Client: The target is peptidoglycan-recognition protein 1 from Holotrichia diomphalia.

Target sequence: TRSGPDLCPTIISKRDWGGNAALRVGYTSKPLERVVIHHTVTPECANEARCSSRMVSMQNYHMDELGYDDISYNFVIGGDGRVYEGVGWHKKGSHSPGWDSQSIGIAFIGDFTNKLPSREMLDAAKDLIVCAIELGELTRGYKLLGARNVKATKSPGDKLYREIQNWEGFTRRP

Starting minibinder: MSRELLKQQWKTLQELSMLIHKAKYGEYSDEKLEKRSKEILKLIEKYMPELAKKYKKKYPGGNFKDFLEFMGERILDIEQKFEAGQ

Predicted starting complex, target first:
């Protein structure tokens, strides 16, 4: 079990996975009303060392090649079942144009078109959402969407998209 | 310069992705779709000229519906490659 009165999962901080500081920070007003689920389509990782390396590579690509001020997602779920801090709480991501200031972006590392993330990954994301509500970061009546519900994309992959349709708060209407 | 170009290409792809989504789900009028399509095509001509050339070859004198059809067939793969770093 996760011990303690909070049900929040351990979140591997940006510092702990070796991330660079943001170039600029945009802030959001809590509570947010939406969660948008993505997949990254990058290679999977099975432990903290590998997942931290994936986070560094992703941040570098987002900042150096795509022109973002930081990694694009608020939080990222590694194949090791851990939660990795992206931009984090209270800060605007760059994952869903038009929705970044009104949502928490959560990405699963991997391509989930033809397979589901592990139970551990799915549970970590659900625990993070419960944690967000407990922290006042997300409203109880939140909307849960896949990235394909807010832009033309394959994300979060067909299998993961079918799975999240069974999750509390799922809607196609942002 | 090259880095600046890649940033403009990605920004253009994000705007295109949103427009295609709005078209698919009927959220914009034809007038707005036409206006936005013309604006985005100019960005594609500027920042992604090979894609613009392919579009114009397939649809000489094409209207905004031809543009949206052409780009809709391609955007998912293009966007995914940029997002993944491929």
């Amino acid at each position: 079990t996760r011990s303690g009165p909070d049900l929040c999962p351990t979140i591997i901080s940006k510092r702990d996975w070796g991330g660079n500081a943001a170039l600029r920070v945009g802030y959001t007003s809590k509570p947010l009303e939406r969660v948008v689920i993505h997949h990254t389509v990058t290679p999977e990782c099975a432990n903290e060392a590998r997942c931290s390396s994936r986070m560094v590579s992703m941040q570098n690509y987002h900042m150096d090649e795509l022109g973002y001020d930081d990694i694009s997602y608020n939080f990222v779920i590694g194949g090791d079942g851990r939660v990795y801090e992206g931009v984090g709480w209270h800060k605007k991501g760059s994952h869903s144009p038009g929705w970044d200031s009104q949502s928490i972006g959560i990405a699963f590392i991997g391509d989930f078109t033809n397979k589901l993330p592990s139970r551990e990954m799915l549970d970590a994301a659900k625990d993070l959402i419960v944690c967000a509500i407990e922290l006042g970061e997300l409203t109880r009546g939140y909307k849960l969407l896949g990235a394909r519900n807010v832009k033309a994309t394959k994300s979060p992959g067909d299998k993961l998209y079918r799975e999240i349709q069974n999750w509390e708060g799922f809607t196609r209407r942002p | 310069m090259s880095r600046e170009l890649l940033k403009q290409q990605w920004k253009t792809l994000q705007e295109l992705s949103m427009l295609i989504h709005k078209a698919k789900y009927g959220e914009y009028s034809d007038e707005k779709l036409e206006k936005r399509s013309k604006e985005i095509l100019k960005l594609i001509e500027k920042y992604m000229p090979e894609l613009a050339k392919k579009y114009k070859k397939k649809y000489p004198g094409g209207n905004f519906k031809d543009f949206l059809e052409f780009m809709g067939e391609r955007i998912l793969d293009i966007e995914q490659k940029f997002e993944a770093g491929q």

Consultant: Every structure and effect on binding here is a computed prediction, a reasonable guess rather than a measurement.

Client: How would you classify the predicted effect of the binder swaps Leu6→Ile/Trp10→Ala/His21→Phe on affinity: enhancing, neutral or detrimental?

Consultant: Detrimental, so the start remains our reference, the best design so far. In its first helix, Leu6 rests against target Glu65, Trp10 lies on target Leu66 and Tyr68 and hydrogen-bonds to the latter, and His21 bonds to the target backbone at Arg148 and Asn149. The variant has no reliable pose. Removing the large indole may matter, but no swap can be blamed alone.

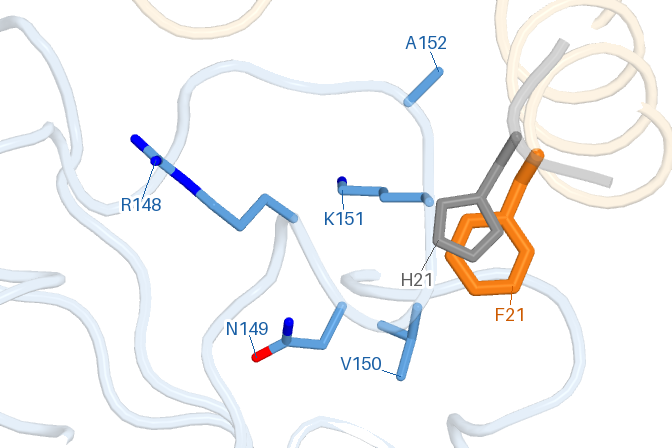
His21→Phe beside target Arg148 to Ala152, with the old side chain gray, the new one orange and target residues blue. Dashes in these pictures mark polar contacts in a single prediction; only those that persist from model to model count as bonds in the text.

Client: Assuming Phe82→Leu were built, would you expect it to beat the reference?

Consultant: Probably not; it would fall short. Phe82, in the fourth helix, hydrogen-bonds through its backbone to target Tyr61. Leucine has the same backbone, yet the variant cannot be placed confidently, so that bond does not explain the loss.

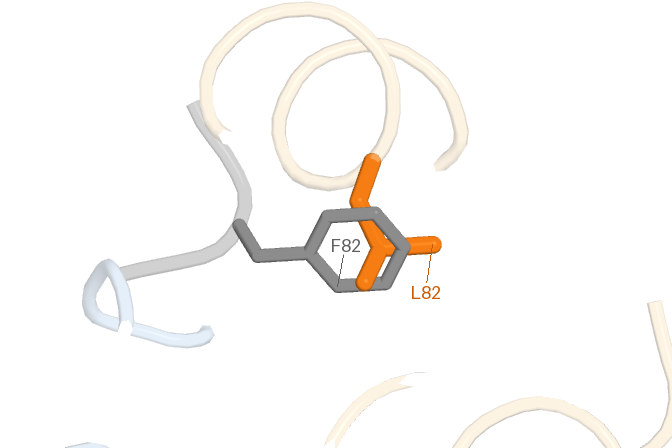
Phe82→Leu, with the old binder laid onto the new pose.

Client: Is Gln80→Trp predicted to bind less or more avidly than the reference?

Consultant: Less avidly. Gln80, also in the fourth helix, sits against target Val41, and with tryptophan the pose becomes uncertain. The rigid ring may be too bulky there.

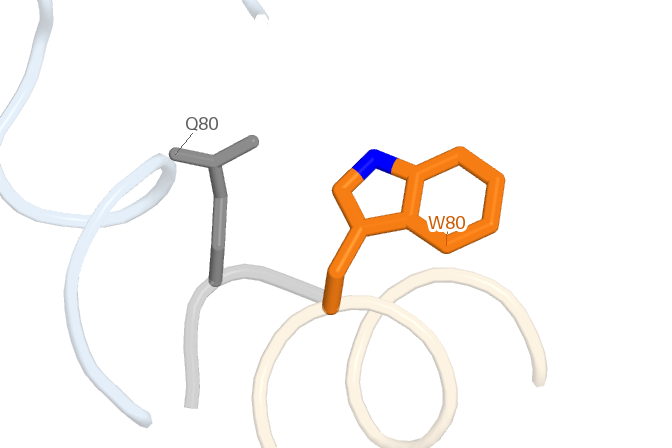
Gln80→Trp, with the old binder overlaid on the new pose.

Client: Is Arg3→His enhancing, neutral or detrimental for modelled affinity?

Consultant: Neutral, so it is not kept. Early in the first helix, Arg3 hydrogen-bonds to the backbone of target Asp64. Histidine instead touches and bonds to target Glu65, plausibly an even trade.

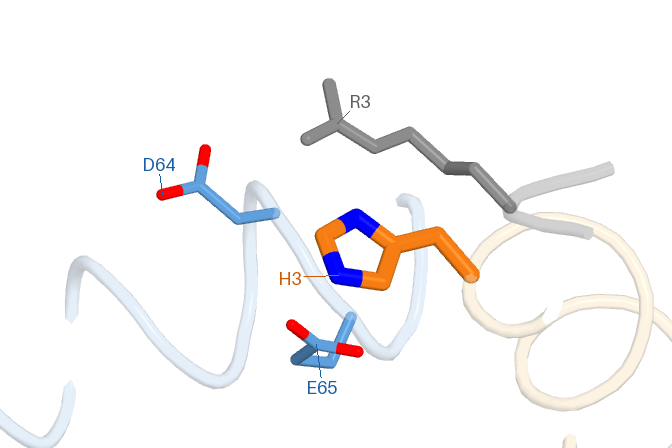
Arg3→His beside target Asp64 and Glu65.

Client: If Gln14→Tyr were built, would its expected binding surpass the reference's?

Consultant: Probably not; it would be weaker. Gln14, midway along the first helix, leans on target Pro97. With the larger aromatic side chain no dependable pose emerges, leaving the cause unclear.

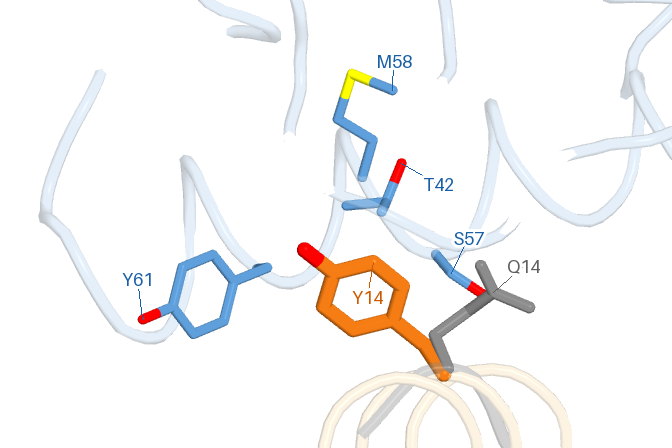
Gln14→Tyr with target Thr42, Ser57, Met58 and Tyr61, the old binder laid onto the new pose.

Client: Does Glu83→Gln bind less or more avidly in the predictions?

Consultant: Far more avidly, and it becomes the reference. Near the end of the fourth helix, Glu83 hydrogen-bonds to target Tyr73, whereas glutamine bonds to the backbone of target His39. The amide sheds the negative charge and can donate a hydrogen bond, which may suit that spot in this particular design.

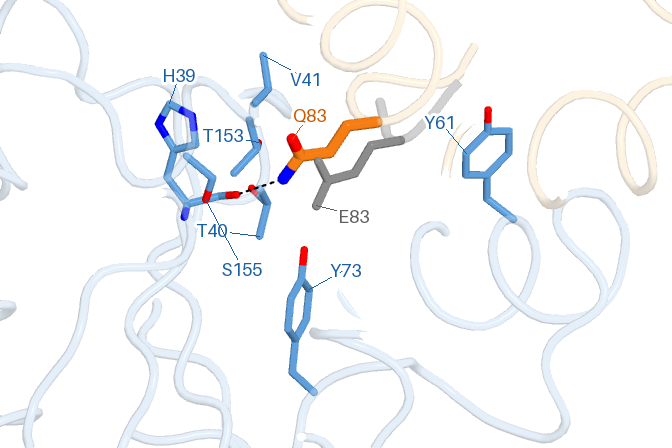
Glu83→Gln among target His39, Val41, Tyr61 and Tyr73.

Client: How do you classify the computed effect on affinity of Arg3→Lys/His21→Met/Gln83→Glu?

Consultant: Strongly enhancing, and all three swaps carry forward. Lys3 keeps the packing and salt bridge with target Glu65 that Arg3 has in the outgoing reference. Met21 gives up histidine's contact with target Asn149 but still lies against target Val150 and Lys151, where a flexible, nonpolar chain may fit well. Glu83 loses the bond to target His39 and only grazes that region.

Elsewhere, binder Tyr25 gains bonds to the target backbone at Asn149 and Arg172, and binder Lys7 reaches target Glu65. Binder Gln14 loses a bond to target Lys151, and binder Ser17 its backbone pairing with target Ala152. No swap earns the credit alone, but glutamine at 83 is evidently dispensable.

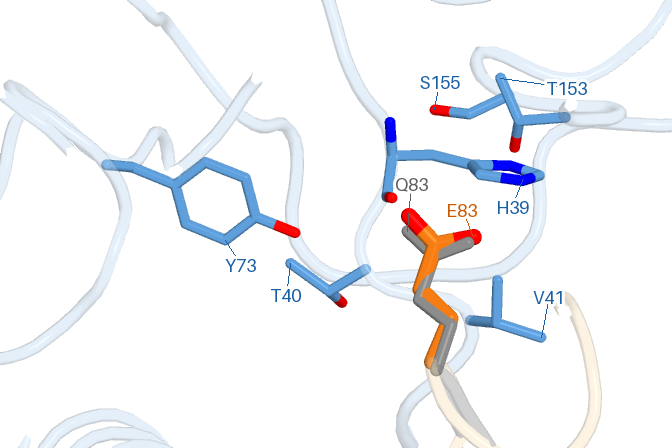
Gln83→Glu among target His39, Val41, Tyr73 and Thr153.

Client: Assuming Leu6→Ile/Trp10→Arg/Glu83→Gln were built, should we expect it to outbind the reference?

Consultant: Probably not; they'd be even, so the reference stays. Ile6 only brushes target Glu65, and binder Lys3 and Lys7 lose their hold on it. Arg10 still covers target Leu66 and Tyr68, with its hydrogen bond moving from Tyr68 to the Leu66 backbone. Gln83 bonds to target His62, Tyr68 and Ser72. Gains and losses may cancel.

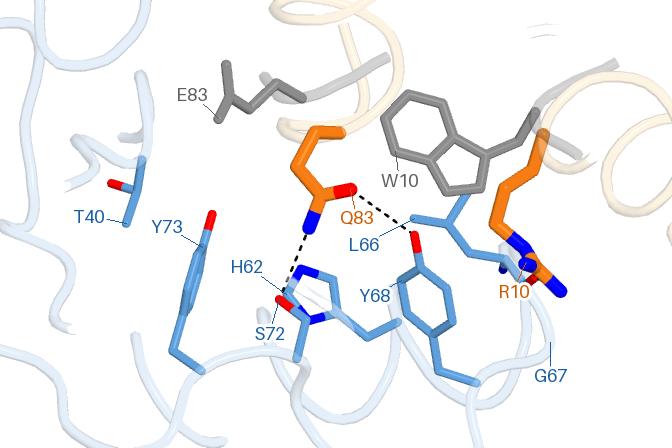
Glu83→Gln and Trp10→Arg with target His62, Leu66, Tyr68 and Ser72.

Client: Is Leu6→Arg modelled as binding less or more avidly?

Consultant: Slightly more avidly, making it the new reference. Arginine preserves leucine's packing against Glu65, on a target helix, and adds a salt bridge to it. Binder Lys3 loses its own bridge to that glutamate, which may be why the gain is small.

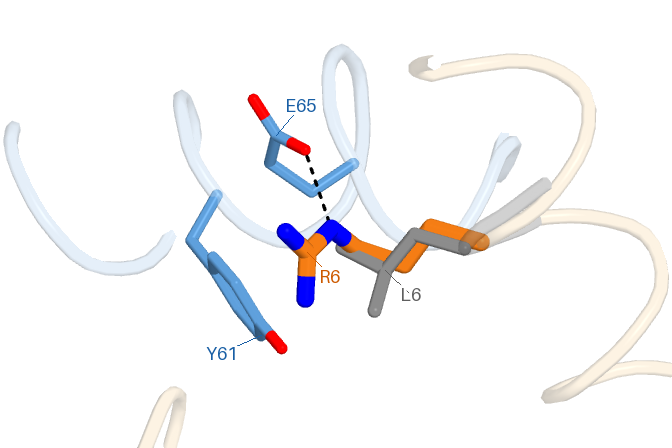
Leu6→Arg beside target Tyr61 and Glu65.

Client: Would you call Lys7→Arg enhancing, neutral or detrimental for predicted affinity?

Consultant: Neutral, so lysine stays. From the first helix, Lys7 touches target Glu65 and Gly67. Arginine lies against target Leu66 and Gly67 and hydrogen-bonds to the target backbone at Met63 and Asp64. Those bonds may do little more than replace bonds to water.

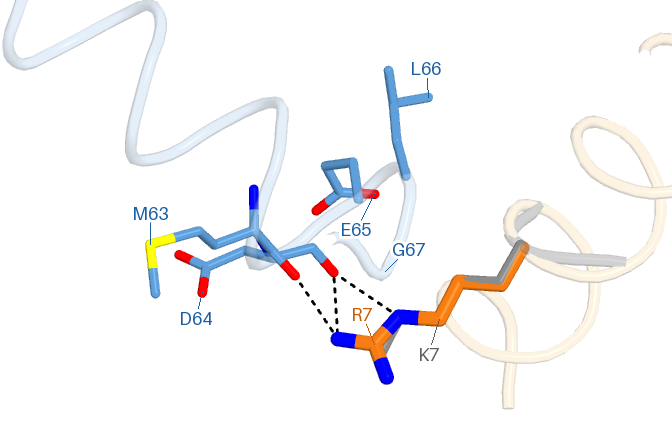
Lys7→Arg alongside target Met63 to Gly67.

Client: If Met18→Ser were made, would you expect it to beat the reference?

Consultant: Probably not; they'd be about level, and it is not adopted. Met18, in the first helix, rests on target Pro97, while the short, polar serine makes no lasting contact. That packing apparently contributes little.

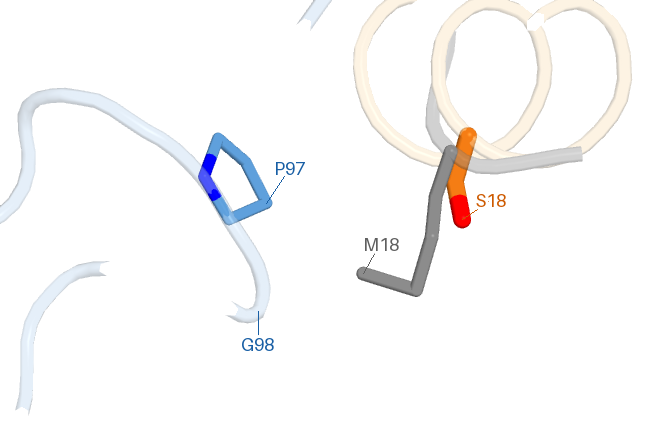
Met18→Ser near target Pro97 and Gly98.

Client: Is Lys7→Arg/Ile20→Leu/Arg36→Lys predicted to bind less or more avidly?

Consultant: About equally avidly, so none is kept. Arg7 again bonds to the target backbone at Met63 and Asp64. Leu20, in the first helix, settles against target Ala152, which isoleucine only skims. Position 36, in the second helix, has no steady partner on the target either way. Binder Tyr25 loses its bond to target Arg172, perhaps offsetting any gain.

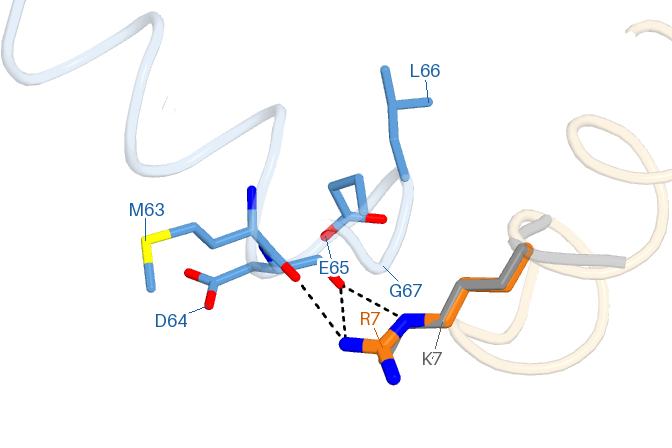
Lys7→Arg with target Met63, Asp64, Leu66 and Gly67.

Client: How would you classify the effect of Glu79→His on computed affinity?

Consultant: Neutral, and glutamate stays. In the fourth helix, Glu79 forms a salt bridge with target Lys151 and a hydrogen bond with target Thr153. Histidine bonds to the backbone of target Ala152 instead. Binder Arg6 loses its salt bridge, but binder Glu83 picks up a bond to Thr153, so the polar contacts seem able to rearrange.

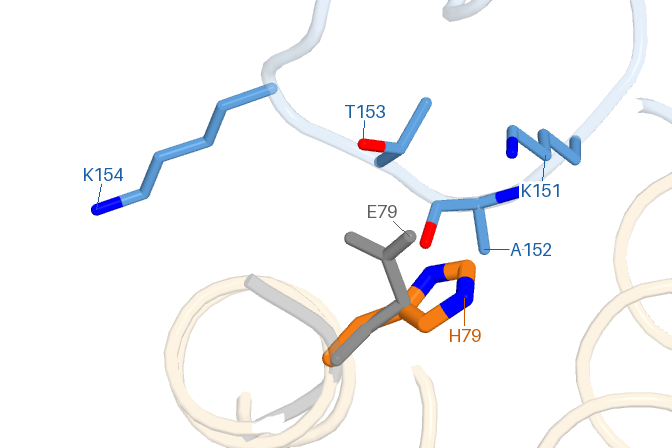
Glu79→His beside target Lys151 to Lys154.

Client: Assuming Asp77→Trp were built, would its predicted binding top the reference's?

Consultant: Probably not; it would fall slightly short. Asp77, in the fourth helix, pairs with the positive charge of target Lys154, which tryptophan hardly reaches. New contacts from binder Gln80 to target His39 and Ser155 may soften the loss of that salt bridge.

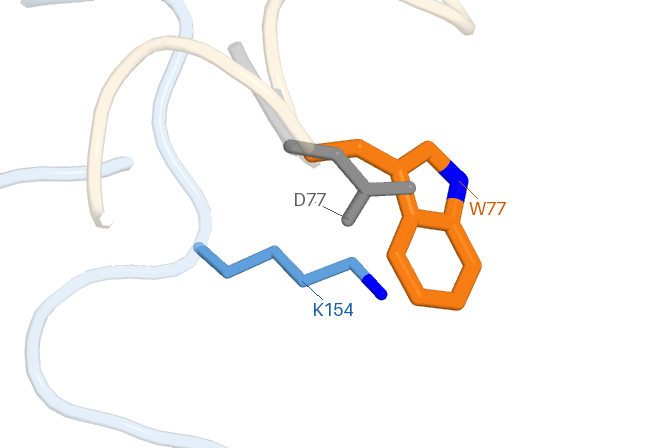
Asp77→Trp beside target Lys154.

Client: Should Ile75→Phe be expected to bind less or more avidly?

Consultant: Far less avidly. Both side chains meet target Ala152 from the fourth helix, but with phenylalanine, binder Leu76 loses that contact, and binder Lys3 and Arg6 no longer pack against target Glu65. The larger ring may shift how the whole binder sits.

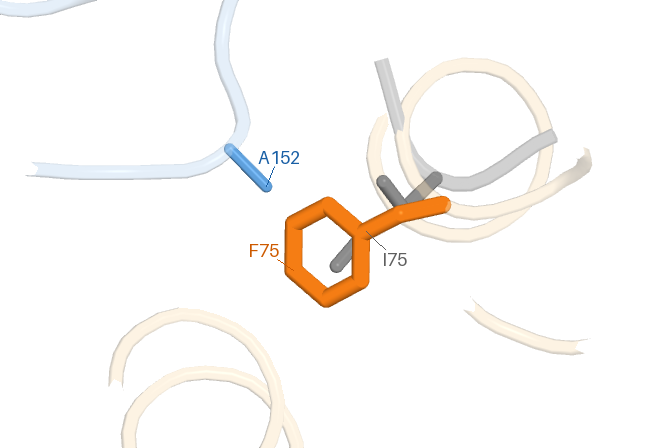
Ile75→Phe beside target Ala152.

Client: Which design comes out best overall?

Consultant: The one carrying Arg3→Lys/Leu6→Arg/His21→Met relative to the start, which it is predicted to outbind by a wide margin, with a confidently modelled interface.

Final sequence: MSKELRKQQWKTLQELSMLIMKAKYGEYSDEKLEKRSKEILKLIEKYMPELAKKYKKKYPGGNFKDFLEFMGERILDIEQKFEAGQ

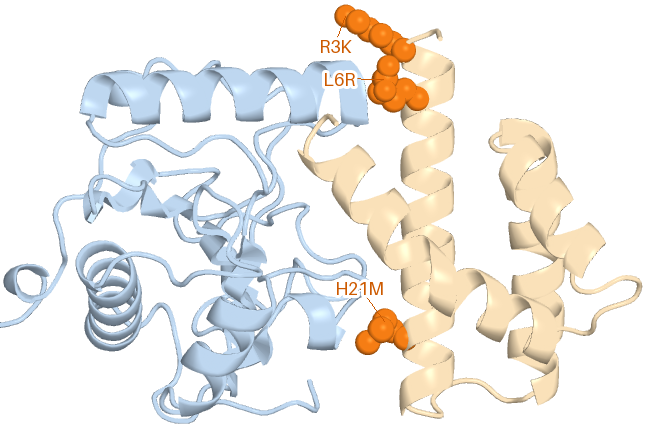
The whole final complex, with the target pale blue, the binder pale orange and side chains that differ from the start as orange spheres.

Client: What does this target want from a binder?

Consultant: The predictions favor an interface carried by the first and fourth helices. On the first, they favor positive side chains near target Glu65, with a slight edge for arginine over leucine at 6, and a large side chain at 10 over target Leu66 and Tyr68. Met21 against target Val150 and Lys151, and Tyr25 bonding to the target backbone, belong to the best arrangement, though neither is tested alone.

On the fourth helix, they favor aliphatic Ile75 and Leu76 against target Ala152 and, mildly, an acid at 77 facing target Lys154. The choice at 83 depends on context: glutamine helps the start greatly, yet the best design has glutamate, bridging to target Lys151. Binder positions 3, 7, 18 and 79 tolerate the single swaps tried. The predictions argue against bulky aromatics at 14, 75 and 80, against replacing Phe82 with leucine, and against assuming that extra hydrogen bonds mean tighter binding.